Mutating a minibinder against a LAGLIDADG homing endonuclease

The starting design is an 83-residue helical minibinder, set against a LAGLIDADG family homing endonuclease from Methylibium sp., or possibly one domain of it. All structures here are model-generated, and all binding effects are predicted by scoring them, with nothing measured.

Target: MTSGKTPRSVSESSNSSYDDISLAWAGGFVDGEGCIHIAKQASRDRRRVSYRLGVHISQNNLPVLAHFCEAVGLQAPIYELKHVVGRRRTCYTLNYTGKFARLLIERLLPHLVRKRDEALASLDFWSHGQVGLRRGGPRGLDPALVEVREHYYQLLKQLK

Starting binder: MSLKELFNQPDFDQAEFFLEMVKFLGISPEGLLNISQEDLIAFLKKQGMPEEDAKQLVFFMEQNYDDIEENFEYYKEFFKENQ

Predicted starting complex, target first:
Amino acid sequence: MTSGKTPRSVSESSNSSYDDISLAWAGGFVDGEGCIHIAKQASRDRRRVSYRLGVHISQNNLPVLAHFCEAVGLQAPIYELKHVVGRRRTCYTLNYTGKFARLLIERLLPHLVRKRDEALASLDFWSHGQVGLRRGGPRGLDPALVEVREHYYQLLKQLK
Amino acid sequence: MSLKELFNQPDFDQAEFFLEMVKFLGISPEGLLNISQEDLIAFLKKQGMPEEDAKQLVFFMEQNYDDIEENFEYYKEFFKENQ
């Protein structure tokens, strides 16, 4: 079955304006302010566990996050974080998840220094736990696949 | 909880999100899986969502689309159990 062949009208968020200078700036920004991670979440009925590759950047300067999207040629949601005890300014987070996080990491990899190991582990996660046919049934995914994903989740936590 | 409030939670439950989207759009689970970005934006705007919010929701959907496809049978069952 070719169910994955239906074209989705994905906005070409990757305009061709990014270059090595822009990516080097963005890579340095992720090295300093970014987080490369796998988010693990169990469903409420406990029949499914989600593992999502993510890159997030938190910043109180919203225009800087918009500039980051342009610099890497990838759009992503920007969330306003709620005020917490002790926080005096509005804070925003730019979140890349899934295949967009993977694409971002691939683009930035030559420019990362501090977070290079996390980036490499993330791409291994994608190769071994996210690539290929990934059909689950009504009860969720193959436990063997979940174990592979859990391994990389733990590996990334160790590298933090 | 509105759709905007739901997807603004970084740890949102993806099955709940799927359920709320299908209910909000009034389409089938298969319809949600196959709707184009353009059609989704147009529909959200027709329902009163500002264009920038609709675009953000669609970007969010696109980043989670692999999970939706991967777990589609689970989400269909979840929808049937919770409609």
């Amino acid at each position: 079955m070719t169910s994955g062949k239906t074209p989705r009208s994905v906005s070409e968020s990757s305009n061709s304006s990014y270059d090595d200078i822009s990516l080097a700036w963005a890579g340095g920004f992720v090295d300093g302010e970014g987080c490369i991670h796998i988010a693990k979440q169990a469903s409420r009925d406990r029949r499914r566990v989600s593992y999502r590759l993510g890159v997030h950047i938190s910043q109180n300067n919203l225009p800087v996050l918009a500039h980051f999207c342009e610099a890497v040629g990838l759009q992503a949601p920007i969330y306003e974080l709620k005020h917490v005890v002790g926080r005096r300014r509005t804070c925003y987070t730019l979140n890349y998840t899934g295949k967009f996080a993977r694409l971002l990491i691939e683009r930035l990899l030559p420019h990362l220094v501090r977070k290079r190991d996390e980036a490499l582990a993330s791409l291994d996660f994608w190769s071994h736990g996210q690539v290929g046919l990934r059909r689950g049934g009504p009860r969720g995914l193959d436990p063997a696949l979940v174990e592979v994903r859990e391994h990389y989740y733990q590996l990334l936590k160790q590298l933090k | 909880m509105s759709l905007k409030e739901l997807f603004n939670q970084p740890d949102f439950d993806q099955a709940e999100f799927f359920l709320e989207m299908v209910k909000f759009l009034g389409i089938s689970p298969e319809g949600l899986l196959n709707i184009s970005q353009e059609d989704l934006i147009a529909f959200l705007k027709k329902q009163g969502m500002p264009e920038e919010d609709a675009k953000q929701l669609v970007f969010f959907m696109e980043q989670n689309y692999d999970d939706i496809e991967e777990n589609f049978e689970y989400y269909k069952e979840f929808f049937k159990e919770n409609q």

The binder's fifth helix makes most of the contacts. Its Q63 hydrogen-bonds to the backbone of target N95 and T97, its E70 forms a salt bridge with target R149, and its Y74 hydrogen-bonds to target S43 and D45. The binder loop before helix 2 meets target Q41 and R44. Each mutant is made from the best design so far, the incumbent, and compared with it.

What does E73→R in helix 5 do? It is expected to reduce affinity. Binder E73 lies against target G137 and P138, and with arginine the model finds no reliable placement for the binder. A positive charge may be unwelcome beside this arginine-rich target loop.

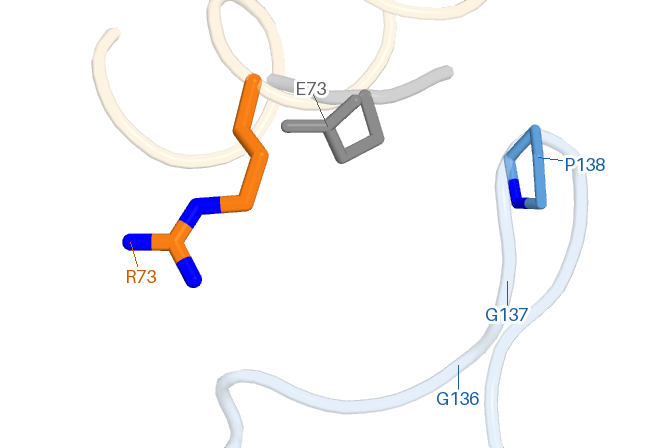
E73→R near target G136, G137 and P138, with the old side chain gray, the new one orange and target residues blue. Here and below, any dashes link polar atoms that lie close in one sampled model; only those that persist from model to model count as bonds in the text.

How does Q37→S + E73→M fare? It is inferior by the score, and the binding mode is again uncertain. Binder Q37, in helix 4, has no lasting target contact, so suspicion falls on position 73. Methionine is neutral, hinting that losing the glutamate matters in itself, though Q37→S could contribute.

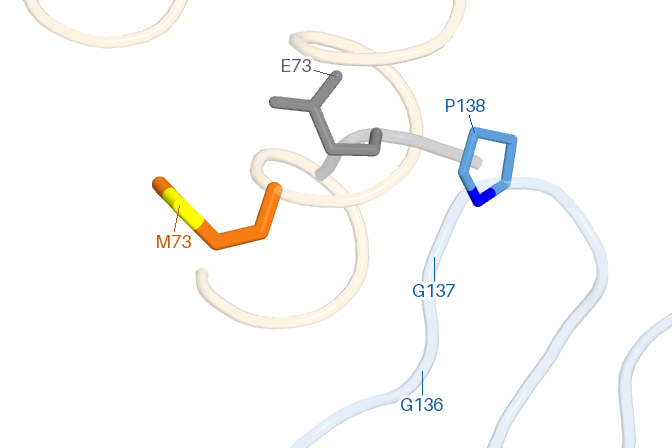
E73→M beside target G136, G137 and P138.

What follows from D66→E in helix 5? Predicted binding is improved, and the mutant becomes the incumbent. The aspartate's salt bridge to target R134 gives way to glutamate packing against target K99 and G132. Binder Q63 gains contacts with target T97 and K99, and binder E70 bonds to the backbone of target G132. The extra methylene keeps the charge while apparently letting neighboring residues seat better.

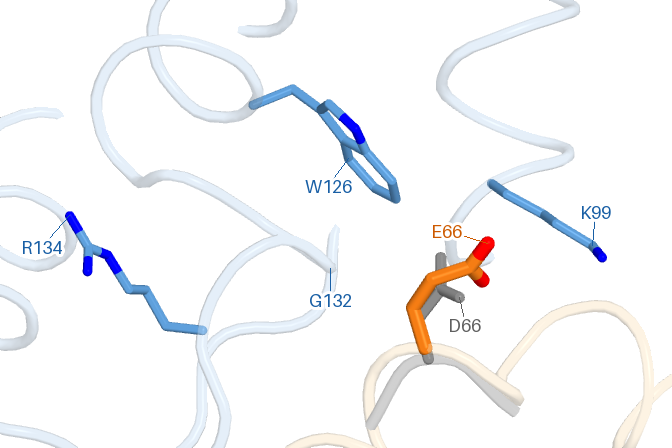
D66→E among target K99, W126, G132 and R134.

What about N8→Q + P10→K + A15→V, near the binder's N-terminus? The combination is expected to reduce affinity. The original residues only graze target Y79, R52 and R48, respectively, and the mutant cannot be positioned with confidence. Losing a rigid proline or putting β-branched valine in helix 2 could disturb the local shape.

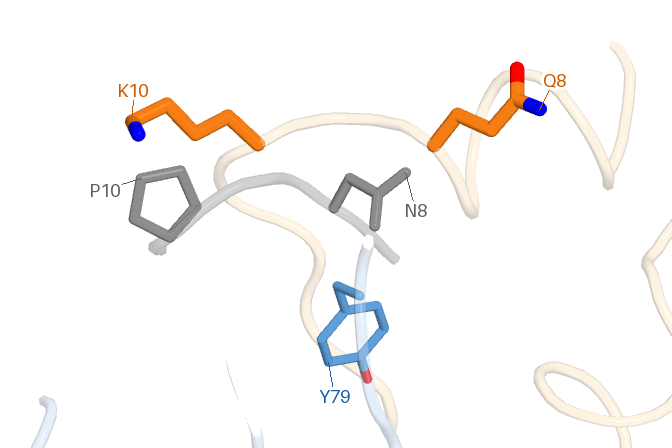
N8→Q and P10→K near target Y79, with the mutant superimposed on the earlier design's pose.

How does N8→Q + D11→G + A15→V compare? It is far inferior by the score. Binder D11 makes a backbone hydrogen bond with target Q41, while the mutant has no dependable pose. Glycine can make that bond too, but may leave the loop too flexible. A15→V, shared with the previous mutant, is also a suspect.

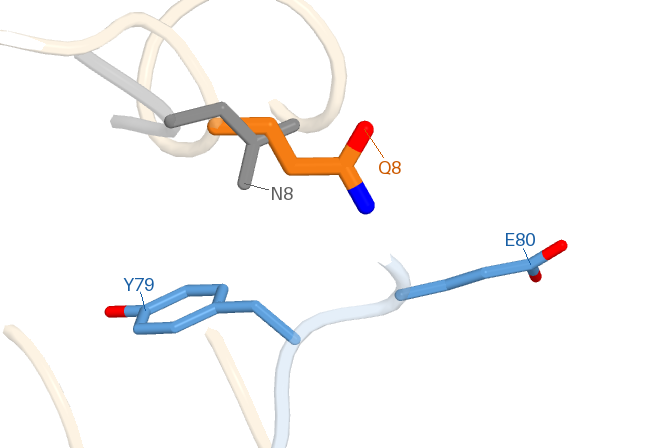
N8→Q beside target Y79 and E80.

What happens with N8→Q + F60→Y + Y65→S? Predicted binding is improved, and all three mutations are kept. In helix 5, binder Y65 has no stable contact in the incumbent, whereas the small serine hydrogen-bonds to target K99. Binder positions 8 and 60 still only brush the target around Y79. Binder F12 and D13 gain backbone bonds to target R52 and Q41, though binder Q63 loses some contacts. The serine is a plausible contributor, and N8→Q is evidently tolerable in this company.

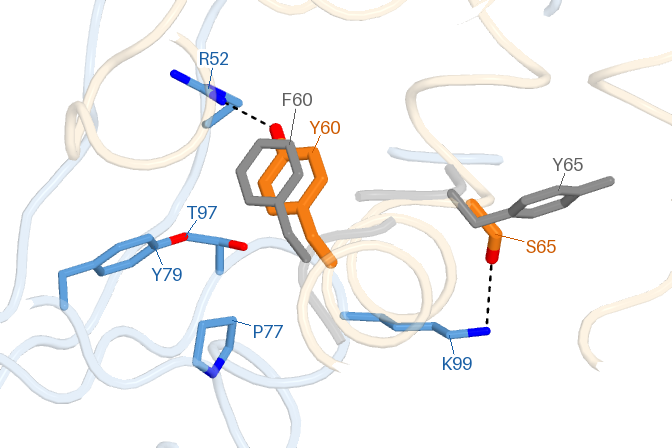
F60→Y and Y65→S with target R52, P77, Y79, T97 and K99.

Does F24→E in helix 2 matter? It is inferior by the score. Neither side chain holds a contact with the target, yet binder E66 and E70 both lose touch with target G132. Replacing an aromatic ring with a charge may upset the binder's own packing and shift helix 5.

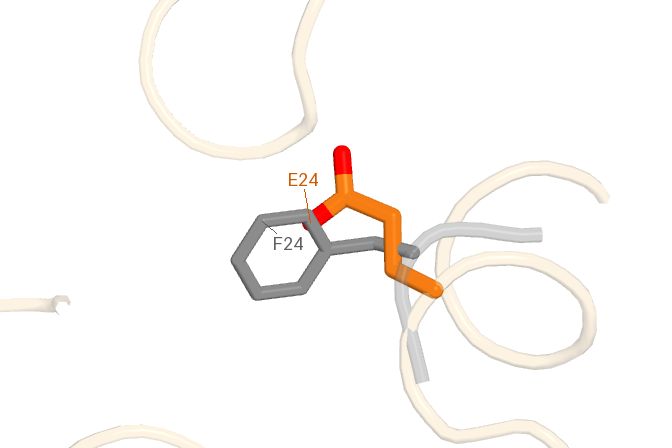
F24→E, with no target residue close enough to draw.

What is the effect of F12→H + F59→V? The pair is expected to enhance affinity greatly and is carried forward. In helix 5, binder F59 rests on target Q75, while the compact valine fits against both Q75 and A76. In the loop, the backbone bond from binder position 12 moves from target R52 to Q41. Binder Q14 now hydrogen-bonds to target R52, and binder Q63 regains the backbone of target N95, although a few other contacts lapse. Less bulk at 59 may let the helix settle closer, but the histidine could share the credit.

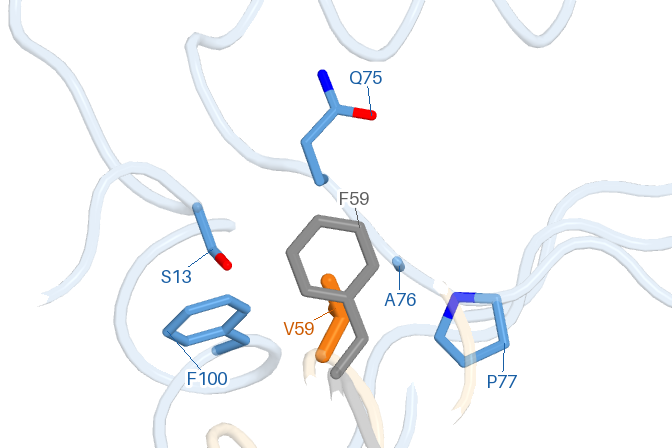
F59→V with target S13, Q75, A76, P77 and F100.

How does P10→M + L33→Y + E66→F do? Predicted binding is sharply reduced, and no convincing complex emerges. In the incumbent, binder P10 lies on target Y79, binder L33 in helix 3 skims target R135, and binder E66 now rests on target W126. Phenylalanine might suit a tryptophan neighbor, but it removes an acid near target K99 and R134. Losing the proline may hurt as well.

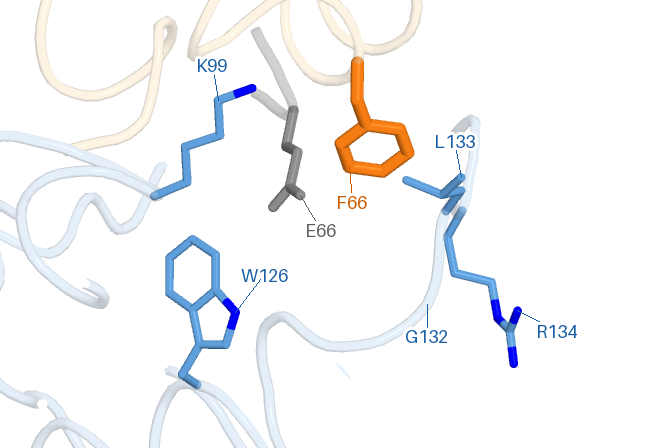
E66→F near target K99, W126, G132, L133 and R134, with the mutant overlaid on the earlier design's pose.

What comes of F17→L + G31→E + L33→M + I41→L, across binder helices 2 to 4? This mutant is superior by the score and becomes the incumbent. None of the new side chains makes a sustained target contact. Binder E16 gains packing on target R44 while binder Y60 loses it on target P77, which hardly explains the result. Glutamate and leucine favor helices more than glycine and isoleucine do, so the benefit may lie in the fold.

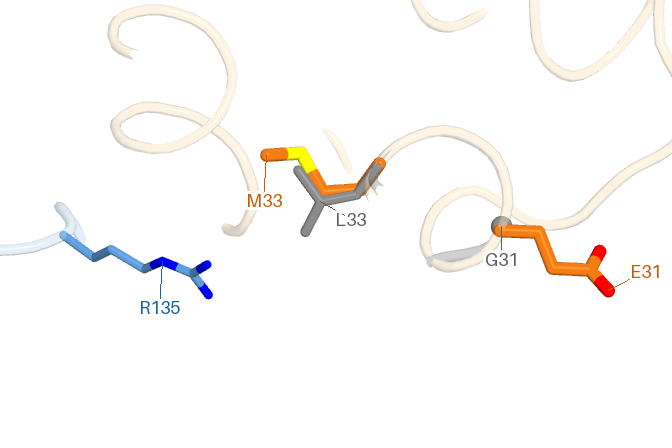
L33→M and G31→E with target R135.

And D13→E, in the loop before helix 2? Predicted binding is essentially unchanged, so the aspartate stays. Where it only brushes the target, glutamate packs on target S43 and bonds to the backbone of R44. Binder D67 also gains a salt bridge to target R52. However, binder H12, E16 and Y74 lose contacts with target Q41, R44 and S43, respectively, and the exchanges seem to cancel.

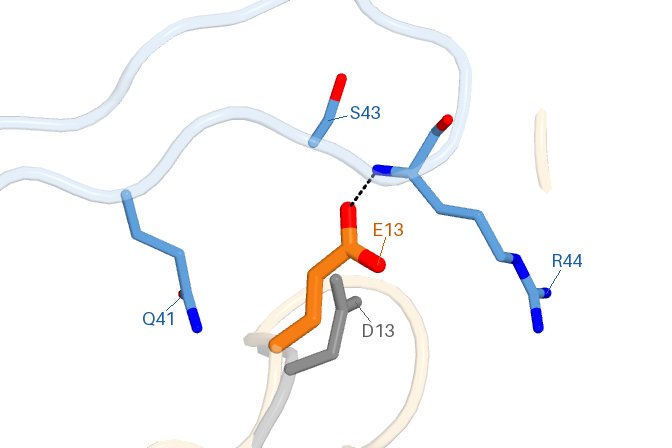
D13→E beside target Q41, S43 and R44.

What does Q56→Y + N64→Y + E73→I do to helix 5? It is expected to reduce affinity substantially. Binder Y56 keeps the bond to the backbone of target I78 and adds packing on P77. Binder Y64 packs on target R52 and T97 but loses the asparagine's hydrogen bond to T97, and binder I73 scarcely reaches target G137. Binder F7, H12 and Q14 also lose contacts, suggesting that the added bulk displaces the N-terminal region.

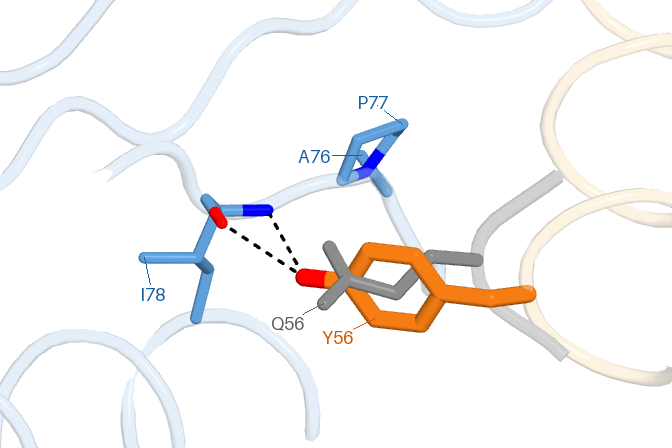
Q56→Y next to target A76, P77 and I78.

How does Q63→T + E70→Q turn out? It is far inferior by the score, with no trustworthy pose. Binder Q63 bonds to target N95, T97 and K99 and packs on Y96 and F100, a network that threonine is probably too short to maintain. Glutamine at 70 cannot form the salt bridge to target R149. Either loss could be responsible.

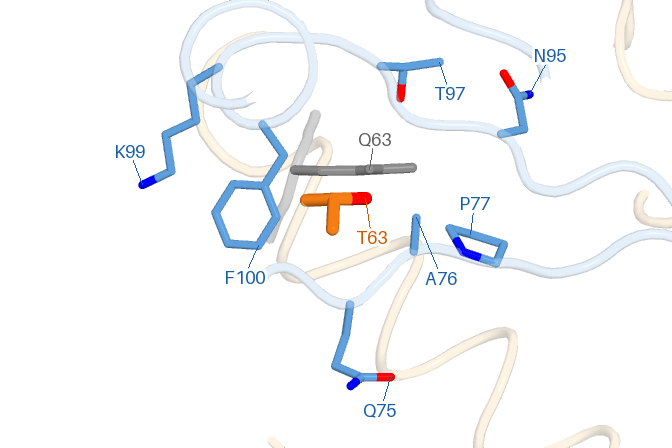
Q63→T among target Q75, A76, P77, N95, T97, K99 and F100.

What about V59→F + N64→L + E73→Y? Predicted binding is much reduced. Phenylalanine at binder position 59 trades target A76 for P77, leucine at 64 loses the hydrogen bond to target T97, and binder Q63 loses contacts with target Y96 and K99. Binder Y73 does cover target G137 and P138, and binder D67 pairs with target R48, but these gains evidently fall short. The result fits a preference for a small residue at 59 and a polar one at 64, without isolating either.

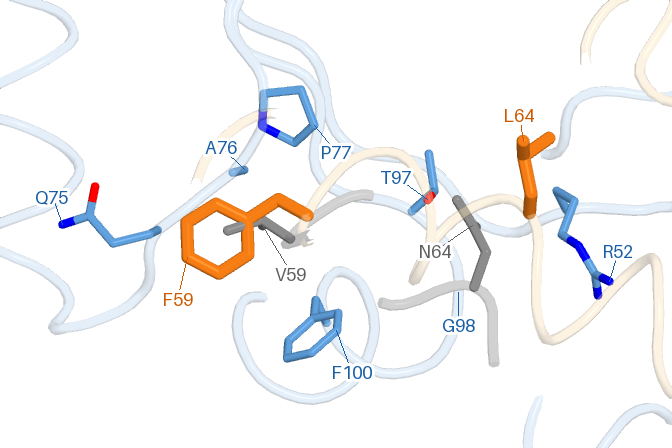
V59→F and N64→L with target R52, Q75, A76, P77, T97, G98 and F100.

Where does E16→K + E62→W + E70→V land? It is far inferior by the score. Binder K16 loses the glutamate's salt bridge to target R44. Binder V70 keeps the backbone bond to target G136 and packs on L133 and L141, but gives up the R149 salt bridge. Binder W62 lies on target F100, as the glutamate did, while binder Y74 loses its bonds to target S43 and D45. Greasier side chains seem a poor exchange for these charge pairs.

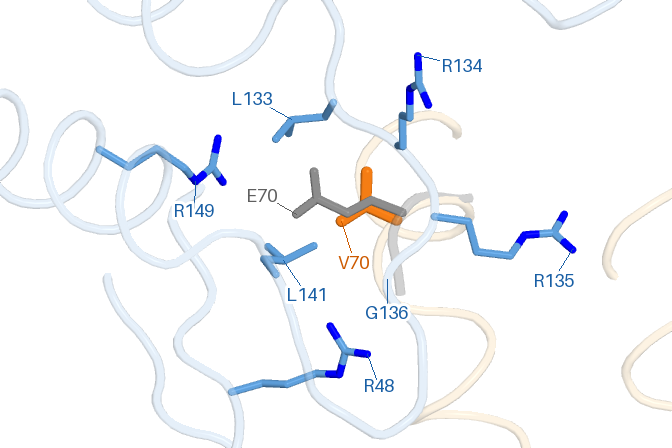
E70→V with target R48, L133, R134, R135, G136, L141 and R149.

What results from F7→L + E62→R + E69→Y + E81→Q? The set is expected to reduce affinity markedly. In helix 1, binder F7 packs on target P77 and Y79, whereas leucine only grazes Y79. Binder R62 still contacts target F100 but brings positive charge near K99. Binder Q81 escapes a like charge at target D45 yet forfeits the salt bridge to R47. New packing by binder Y69 on target L133 and R135 apparently cannot compensate.

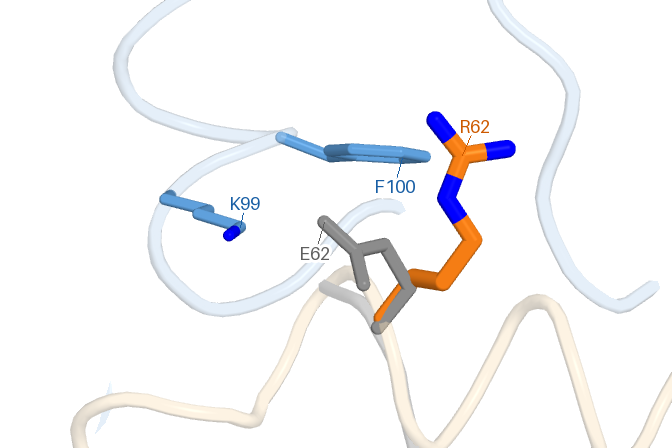
E62→R beside target K99 and F100.

The best design overall carries N8→Q + F12→H + F17→L + G31→E + L33→M + I41→L + F59→V + F60→Y + Y65→S + D66→E. It is far superior to the start by the score, and its interface is modelled with confidence.

Final binder: MSLKELFQQPDHDQAELFLEMVKFLGISPEELMNISQEDLLAFLKKQGMPEEDAKQLVVYMEQNSEDIEENFEYYKEFFKENQ

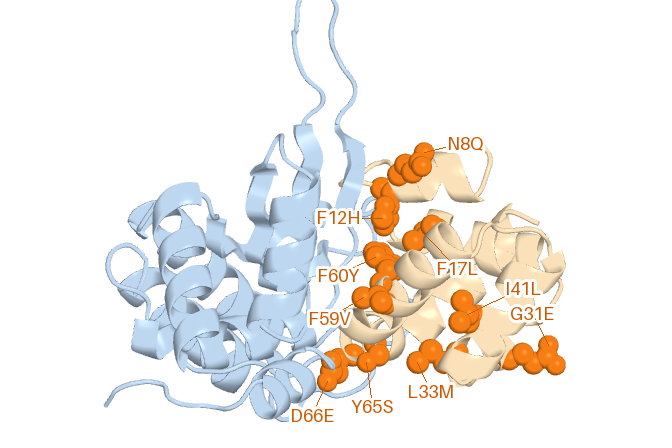
The whole final complex, with the target pale blue, the binder pale orange and side chains that differ from the start as orange spheres.

For this arginine-rich surface, the predictions favor an acidic binder with well-placed polar side chains, though most of the evidence comes from combined mutations. Binder E16, E70 and E81 pair with target R44, R149 and R47, and glutamate is also preferred at 66 and 73. Around target T97 and K99, the favored binder residues are a long amide at 63, a short amide at 64 and serine at 65. Compact valine at 59 suits target Q75 and A76. Aromatics fit at binder position 7, against target P77 and Y79, and at 74, where tyrosine both packs and hydrogen-bonds along the target's S43–R48 loop. The predictions argue against removing or reversing the interface acids, crowding helix 5 with bulky replacements, loosening the binder loop at P10 and D11, or placing a charge at binder F24.